Side-chain requirements of an antibody Fv against a FeoA-like protein

The target is a FeoA-like domain-containing protein from Eubacteriales, a member of a family associated with bacterial ferrous iron transport.

Target sequence: MTHIVQLTELKRGEKAVITELISFKEMRRRLQDMGMIEGTTVECVGKSPLGDPCAFLIRGAVIALRKEDAGSVMVECSD

Starting antibody Fv: VH: QVQLVQSGAEVKKPGSSVKVSCKASGGTFSLSTFHWVRQAPGQGLEWIGRIYILSNLINYNQKFKGRATITADKSTSTAYMELSSLRSEDTAVYYCARTRLIDEEWSEYWGQGTLVTVSS VL: QIQLTQSPSSLSASVGDRVTITCSASSSVQMMYWYQQKPGKAPKAWIYYASNLASGVPSRFSGSGSGTDYTLTISSLQPEDFATYYCQQRLSYPFTFGGGTKVEIK

Structure prediction before any mutation:
């Protein structure tokens, strides 16, 4: 079963496919520039000591996103 | 400028298959998502499935799983949808819709549609 | 799967009228798309993510809503707005459309 959730719901080690960017113009462009592209795989690789931002592996790079930015990224999980 | 040109109308017999093409121009083909949607005469819109060209991942409406096959050919910038075991209720206009993956604003462009008529 | 119920299914209104079309989802969807389709033509993307106008859409159009209830509003209906409007959700497979709302100009 697959389901679509916000990127913020991925736990460390979980992978998902990006399905939509629900974001405004400037944030949408920043996410795309960082490699957040529909159809690509993203993995949650960790969280900062305060739980925000979170680190994600995408297109071979590790990037940090705050919850407000990650919450605009919709992903498809498998289970 | 982004344009989608679909293959021409087809008349098919029940039990046969149809393969509709959607040739894209403008933008980078691999940075696109294609949706297939159909519309029976006088009816609303029905989603068939979607392909992410970059990753070649495909999702189908479960109603069509087993009958619909979505593919793409990067060398010709063409997306395809094949529907097998055709029935009269498959008579519809079939649309492709392209979403660009890289821009400041979400955008989606639709092909002109392909009428598929299934009759004996 | 998520069912989308559009209301009304059709309406007639005069040029200059304020027109509101609703789309109600059977469960929360978080994002909603709207399409305009004129007779004999392919649909055109009209509103995305509930409230953002697609490129070239006149500012008399607006979208709003969250959760299960979404609206498309035309603040001052023009003759070129005669069309059928569809909502679509892209949260849960299959990505369902509403049944459409046909807008006719008196």
């Amino acid at each position: 079963m697959t389901h679509i959730v916000q990127l913020t719901e991925l736990k460390r080690g979980e992978k998902a496919v990006i399905t939509e960017l629900i974001s405004f113009k400037e944030m949408r462009r920043r996410l795309q520039d960082m490699g957040m592209i529909e159809g690509t795989t993203v993995e949650c690789v960790g969280k900062s000591p305060l739980g925000d931002p979170c680190a994600f592996l995408i297109r071979g790079a590790v990037i940090a996103l705050r919850k407000e930015d990650a919450g605009s990224v919709m992903v498809e999980c498998s289970d | 400028q982004v344009q989608l040109v679909q293959s021409g109308a087809e008349v098919k017999k029940p039990g046969s298959s149809v393969k509709v093409s959607c040739k894209a121009s403008g933008g980078t083909f691999s940075l696109s998502t294609f949706h297939w949607v159909r519309q029976a005469p006088g009816q609303g819109l029905e989603w068939i499935g979607r392909i992410y060209i970059l990753s070649n991942l495909i999702n189908y409406n479960q109603k069509f799983k087993g009958r619909a096959t979505i593919t793409a050919d990067k060398s010709t910038s063409t997306a395809y949808m094949e529907l097998s075991s055709l029935r009269s209720e498959d008579t519809a206009v079939y649309y492709c819709a392209r979403t660009r993956l890289i821009d400041e604003e979400w955008s989606e462009y639709w092909g002109q549609g392909t009428l598929v008529t299934v009759s004996s | 799967q998520i069912q989308l119920t559009q209301s009304p299914s059709s309406l007639s209104a005069s040029v200059g009228d304020r027109v509101t079309i609703t789309c109600s989802a059977s469960s929360s969807v978080q994002m909603m798309y709207w399409y305009q389709q004129k007779p004999g033509k392919a649909p055109k993307a009209w509103i995305y993510y509930a409230s953002n106008l697609a490129s070239g859409v006149p500012s008399r159009f607006s979208g709003s809503g969250s959760g299960t209830d979404y609206t498309l509003t035309i603040s001052s209906l023009q003759p070129e707005d005669f069309a059928t409007y569809y909502c679509q959700q892209r949260l849960s497979y299959p990505f369902t459309f509403g049944g459409g709302t046909k807008v006719e100009i008196k």

Residues are numbered sequentially along each chain, not by an antibody convention. Antibody residues are marked heavy or light, and unmarked residues belong to the target. The site spans a strand surface that includes I4, V17 to L21, G39, T40, M74 and E76, the adjoining loop segments I22 to K25 and I37 to E38, and a helix bearing R28 and Q32. It mixes exposed hydrophobic side chains with both acidic and basic ones.

All structures and binding changes described here are computed, not measured. Each design is made from the best design so far and compared with it.

1. Heavy E105->D / light F95->T is predicted to destabilize the complex severely. In the starting design, heavy E105 in CDR-H3 forms a salt bridge with K25, and light F95 in CDR-L3 rests against I4. Aspartate keeps the charge with less reach, while threonine offers much less hydrophobic surface than phenylalanine. Either could be responsible, and the variant cannot be placed reliably enough to tell.

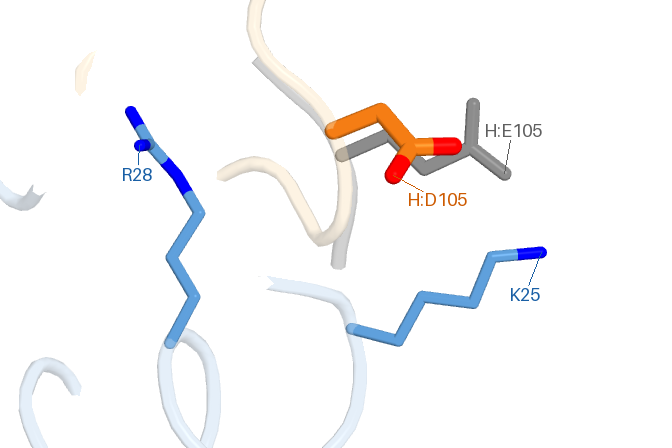
Heavy E105->D is shown near target K25 and R28, with the old side chain in gray, the new one in orange and target residues in blue. These views use one predicted model apiece and draw its polar contacts as dashes; the discussion ignores those that don't recur across predictions.

2. With heavy D103->G, computed binding goes down sharply. This CDR-H3 residue hydrogen-bonds to Q32 through its backbone, which glycine retains, so the contact alone does not explain the loss. No dependable pose emerges for the variant. One possibility is that glycine makes the loop too flexible to hold its shape against the target helix.

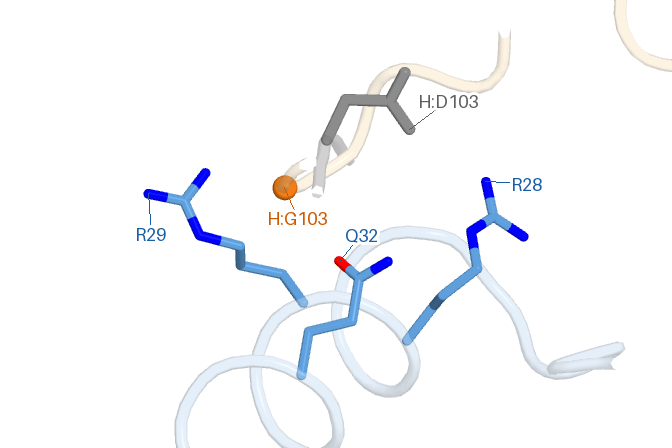
Heavy D103->G is shown beside target R28, R29 and Q32.

3. Heavy S55->A is expected to hurt binding greatly. The serine, in CDR-H2, hydrogen-bonds to the backbone of G39, and the alanine variant has no well-defined position on the target. Because the mutation removes only a hydroxyl group, this small polar contact appears to be an important anchor.

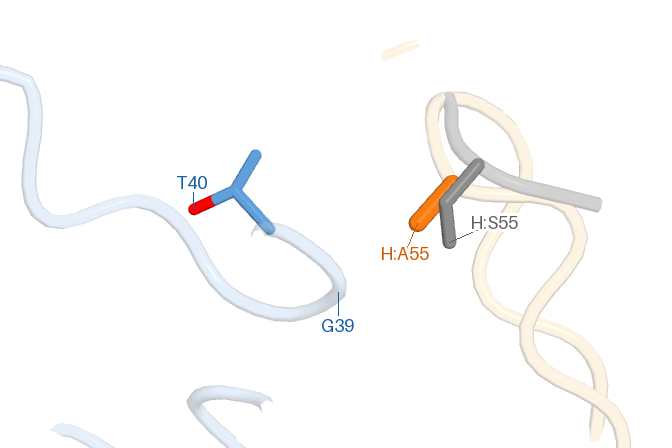
Heavy S55->A is laid onto the earlier design's pose, next to target G39 and T40.

4. Heavy R50->A / light Y49->A brings a large fall in computed binding. Heavy R50 in CDR-H2 only grazes T19 and E76, whereas light Y49 in CDR-L2 lies against I22 and hydrogen-bonds to R28 and the L21 backbone. A methyl group can replace neither the ring nor its hydroxyl. The tyrosine is therefore the more obvious loss, but the variant's pose is uncertain and the arginine may also matter.

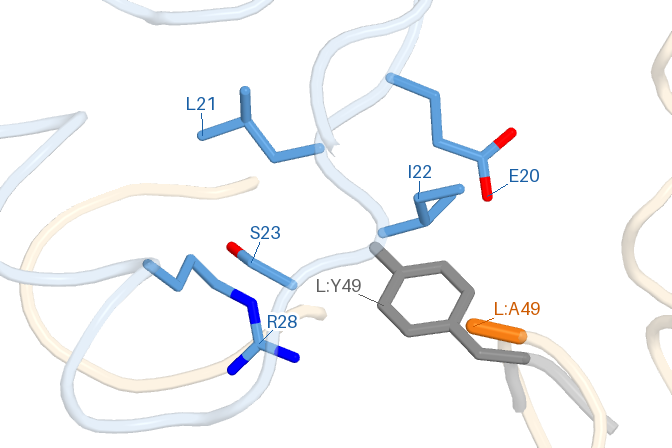
Light Y49->A is shown with target E20, L21, I22, S23 and R28.

5. Heavy L101->Q / light M31->I is predicted to stabilize the complex. In CDR-H3, heavy Q101 keeps the leucine's packing against I37 and E38 and its main-chain bond to Q32, while its amide adds a hydrogen bond to the E38 backbone. In CDR-L1, light I31 meets E20 and M74, whereas methionine met I22. Heavy T33 also gains a hydrogen bond to E38. Better polar pairing around E38 is a plausible cause, although the mutations cannot be credited separately. Both are carried forward.

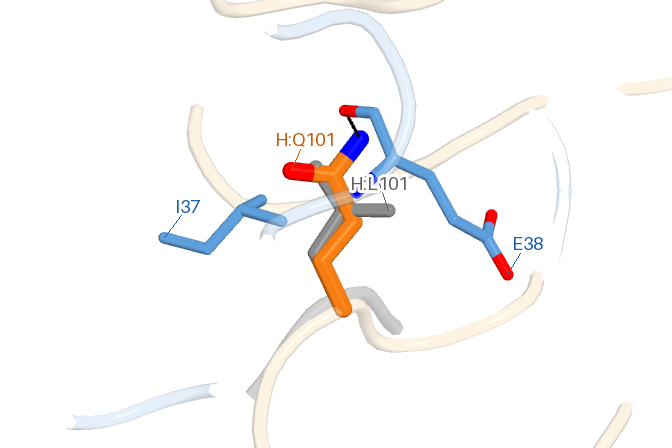
Heavy L101->Q is shown against target I37 and E38.

6. For heavy Y52->H / heavy S55->F, computed binding drops steeply. Heavy Y52 covers E38 and G39, beside the serine's bond to the G39 backbone. Histidine offers a smaller, more polar ring, and phenylalanine puts bulk in place of the hydroxyl. The new contacts cannot be established, but the result fits the sensitivity of CDR-H2 seen in design 3.

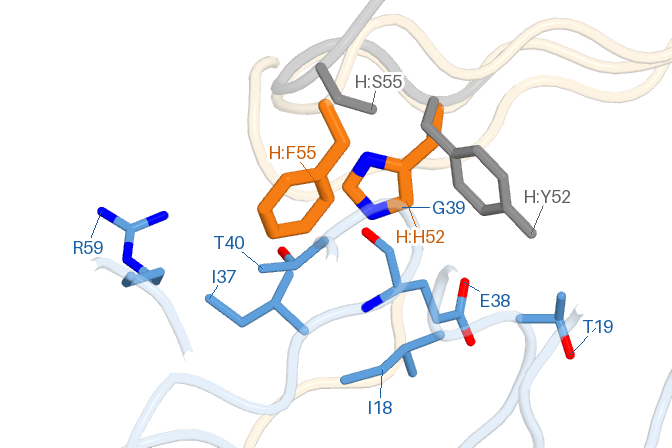
Heavy Y52->H / heavy S55->F is laid onto the earlier design's pose, near target residues including T19, E38, G39 and T40.

7. Heavy Q101->N / light R90->P is expected to hurt binding badly. Asparagine is one methylene shorter than glutamine and may fail to reach I37 and E38. Light R90 has only marginal contact with I4, but proline there could distort CDR-L3, which presents other side chains to I4 and E76. Without a trustworthy pose, both explanations remain open.

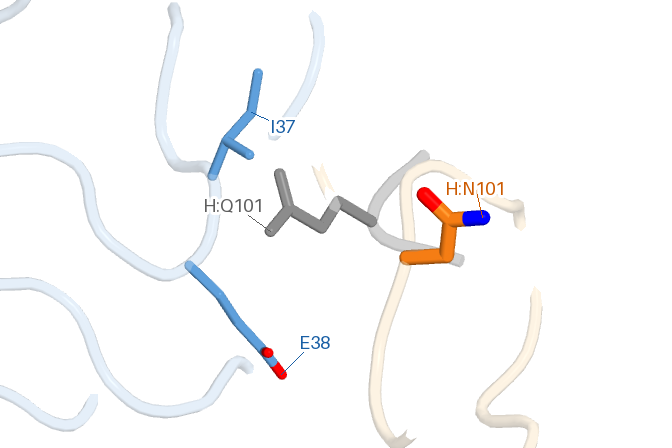
Heavy Q101->N is shown beside target I37 and E38.

8. Heavy S55->N / heavy D103->R is predicted to destabilize the complex strongly. In the best design so far, heavy S55 bonds to G39 and the backbone of heavy D103 bonds to R28 and Q32, while the variant's placement is unresolved. Asparagine can donate a hydrogen bond, though perhaps not with serine's geometry. Arginine brings bulk and positive charge toward a helix already carrying R28 and R29. Either mismatch could account for the loss.

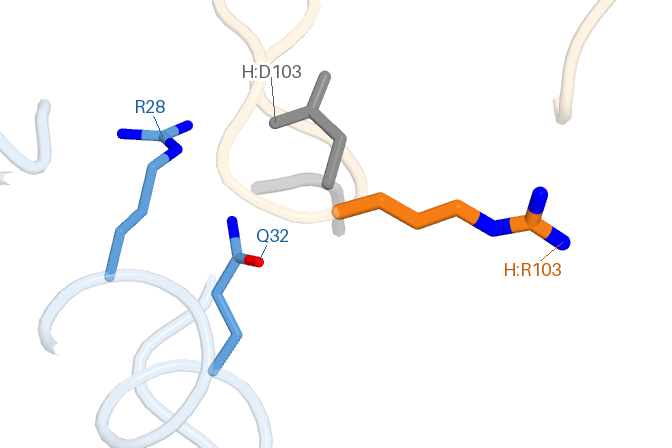
Heavy D103->R is shown with target R28 and Q32.

9. Computed binding goes far down with heavy Y52->F / heavy S55->H. Phenylalanine preserves the ring that lies over E38 and G39, whereas histidine is much larger than the serine that approaches the G39 backbone. No reliable arrangement is found. Design 3 makes the serine the likelier cause, though a role for the tyrosine hydroxyl is not excluded.

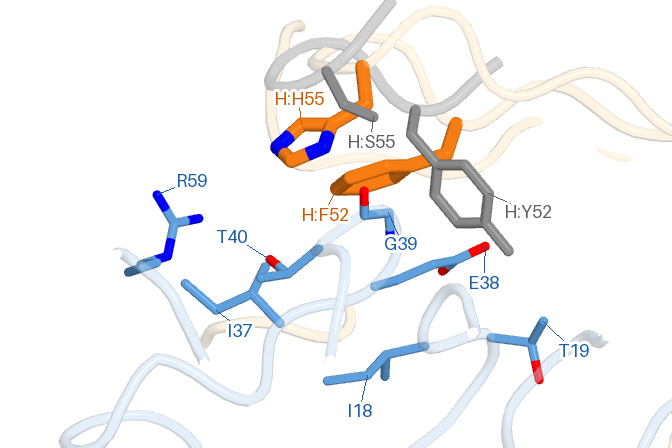
Heavy Y52->F / heavy S55->H is shown among target residues including T19, E38, G39 and T40.

10. Heavy L54->F / light I31->V is expected to hurt binding. At heavy position 54 in CDR-H2, both side chains merely brush T40 and R59, so the larger ring adds little. Light V31 touches I22 instead of E20 and M74. Elsewhere, heavy I102 loses its packing against Q32 and heavy E104 gains contact with K25. The smaller valine may cover the strand surface less well, but its effect is not isolated.

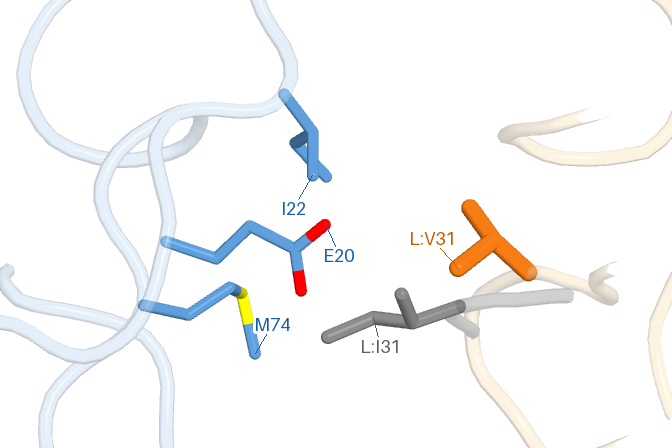
Light I31->V is shown with target E20, I22 and M74.

11. With light N52->F / light Y93->R, computed binding goes down. Light position 52 in CDR-L2 contacts F24 before and after. Light Y93 in CDR-L3 lies against I4 and E76 and hydrogen-bonds to the latter, whereas arginine forms a salt bridge with E76 and engages T2 in place of I4. Heavy Q101 also trades its bond to the E38 backbone for bonds to E20 and the T19 backbone. The new polar contacts seemingly do not repay what is lost, including the aromatic cover over I4.

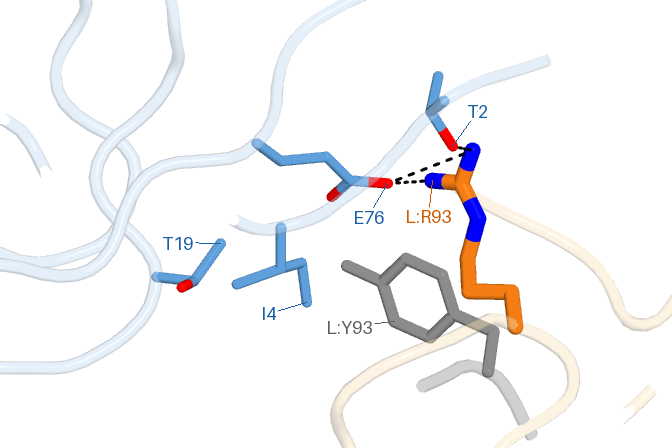
Light Y93->R is shown near target T2, I4, T19 and E76.

12. Heavy S55->L / light Y49->S is predicted to destabilize the complex greatly. In the best design so far, light Y49 nestles among E20, L21, I22 and F24, bonding to E20 and the L21 backbone. Serine is too short to span that surface, and the leucine side chain at heavy position 55 cannot bond to G39. The variant has no convincing pose, consistent with the loss of an anchor on each chain.

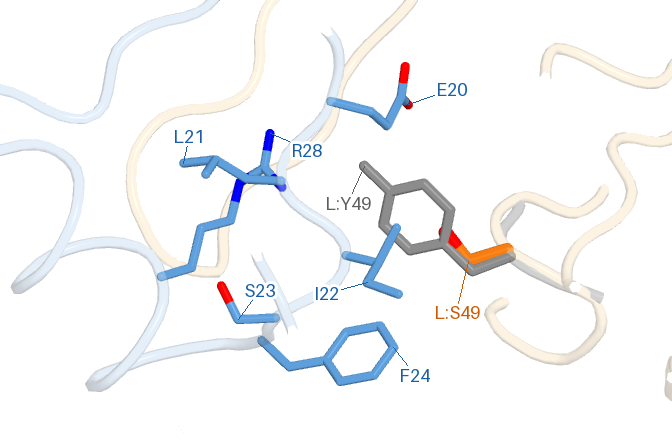
Light Y49->S is laid onto the earlier design's pose, beside target E20 to F24 and R28.

13. Heavy S55->F alone sends computed binding sharply down. The hydroxyl that bonds to G39 is gone, and the antibody's placement becomes uncertain. This mutation is thus sufficient for a loss like that of design 6, which leaves the effect of heavy Y52->H unknown. Since small alanine also fares poorly, the missing hydroxyl explains these results better than crowding alone.

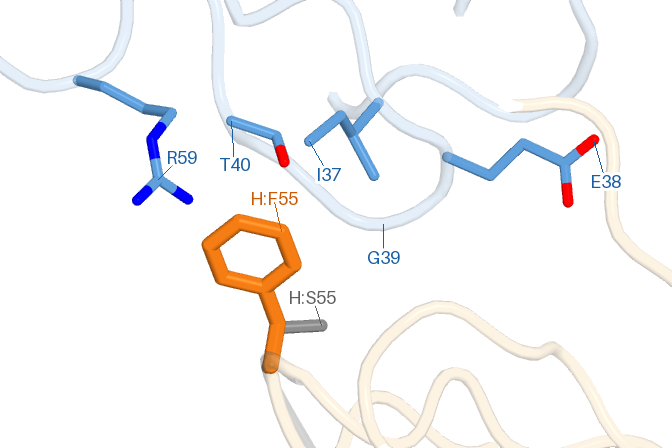
Heavy S55->F is laid onto the earlier design's pose, near target I37 to T40 and R59.

14. Heavy W106->V is expected to help binding. The CDR-H3 tryptophan makes only glancing contact with E20 and R28, and valine just skims R28. The gains appear elsewhere, as heavy E104 settles against K25 and light Y33 against E20. Removing a bulky, little-used ring may let its neighbours fit the target more closely. This variant becomes the best design so far.

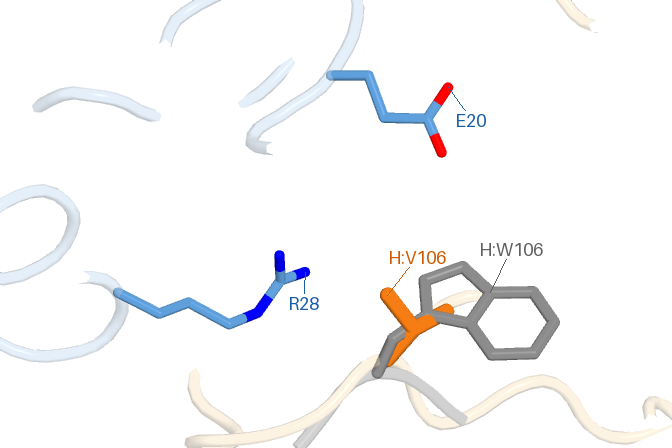
Heavy W106->V is shown with target E20 and R28.

15. Heavy T33->D is predicted to destabilize the complex. The CDR-H1 threonine hydrogen-bonds to E38, whereas aspartate sets a negative charge beside that carboxylate, making repulsion the likely cause. Heavy Q101 also loses its contact with I37 and its bond to the E38 backbone, and heavy E104 loses a main-chain bond with K25. Added packing by heavy Y52, light I31 and light Y49 does not compensate.

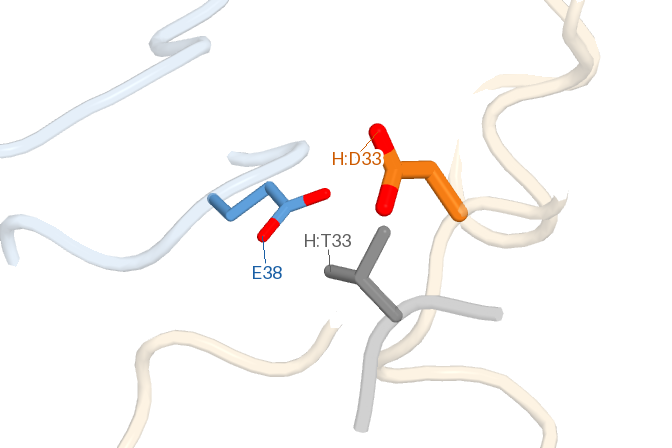
Heavy T33->D is shown next to target E38.

16. Light Y33->R / light F95->W leaves computed binding essentially unchanged. In CDR-L1, arginine replaces the tyrosine's hydrogen bond and packing at E20 with a salt bridge. Tryptophan keeps little of the phenylalanine's contact with I4, while heavy Y52 gains contact with V17. The mutations may each be neutral or may offset one another, and neither is carried forward.

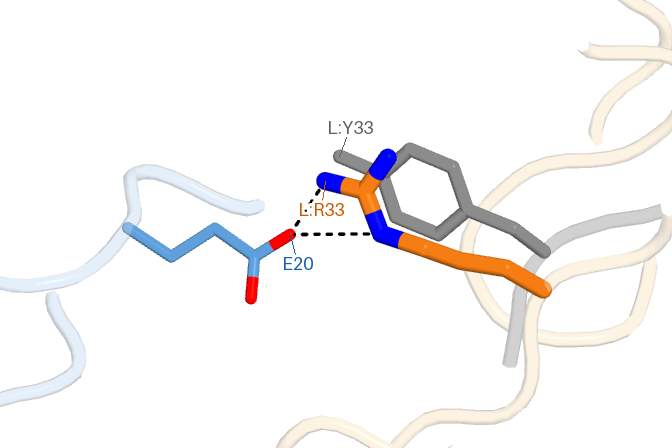
Light Y33->R is shown beside target E20.

17. With heavy D103->P / heavy V106->E, computed binding goes up. Heavy P103 has no persistent target contact, giving up the aspartate's main-chain bonds to R28 and Q32, and heavy E106 lightly touches F24 and K25 instead of R28. The CDR-H3 contacts shift: heavy Q101 releases I37 and E38, heavy T99 bonds to E38, and heavy R100 bonds to the L21 backbone. Heavy Y52 also gains packing against T19. Proline may restrain the loop where glycine loosened it, and glutamate may suit the basic surroundings of K25, but neither effect is isolated. Both mutations are kept.

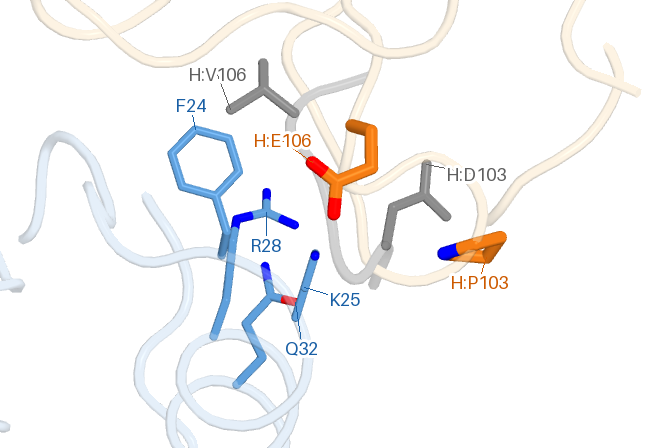
Heavy D103->P / heavy V106->E is shown with target F24, K25, R28 and Q32.

Design 17 is the best overall. It differs from the start by heavy L101->Q / heavy D103->P / heavy W106->E / light M31->I. Its predicted binding is far better than that of the starting design, although confidence in the modelled interface is only moderate.

Final sequence: VH: QVQLVQSGAEVKKPGSSVKVSCKASGGTFSLSTFHWVRQAPGQGLEWIGRIYILSNLINYNQKFKGRATITADKSTSTAYMELSSLRSEDTAVYYCARTRQIPEEESEYWGQGTLVTVSS VL: QIQLTQSPSSLSASVGDRVTITCSASSSVQIMYWYQQKPGKAPKAWIYYASNLASGVPSRFSGSGSGTDYTLTISSLQPEDFATYYCQQRLSYPFTFGGGTKVEIK

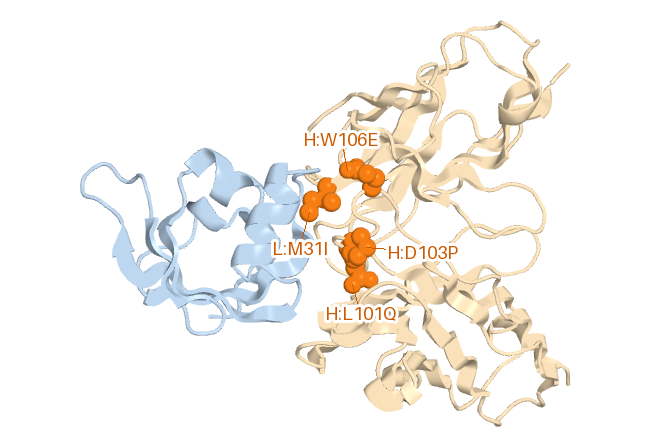
The whole final complex is shown with the target in pale blue, the antibody in pale orange and the side chains that differ from the start as orange spheres.

On the heavy chain, the predictions favor small hydroxyl-bearing side chains facing E38 and G39. The clearest case is heavy S55, since every design that replaces it loses heavily in computed binding. Heavy T33 and heavy T99 supply hydrogen bonds to E38, with the ring of heavy Y52 alongside. In CDR-H3, the favored combination has glutamine at heavy position 101, proline at 103 and something smaller than tryptophan at 106, although only the last preference is supported by a single mutation.

On the light chain, the predictions favor tyrosine at position 49 against the E20 to F24 segment, isoleucine at 31 near M74, and aromatic residues at 93 and 95 over E76 and I4. Light position 33 appears to accept either tyrosine or arginine as a partner for E20. These preferences all rest on paired mutations and are less certain. The predictions argue against replacing heavy S55, placing an acid at heavy position 33 beside E38, or putting glycine at heavy position 103, and more tentatively against exchanging the light chain's aromatic contacts for small side chains.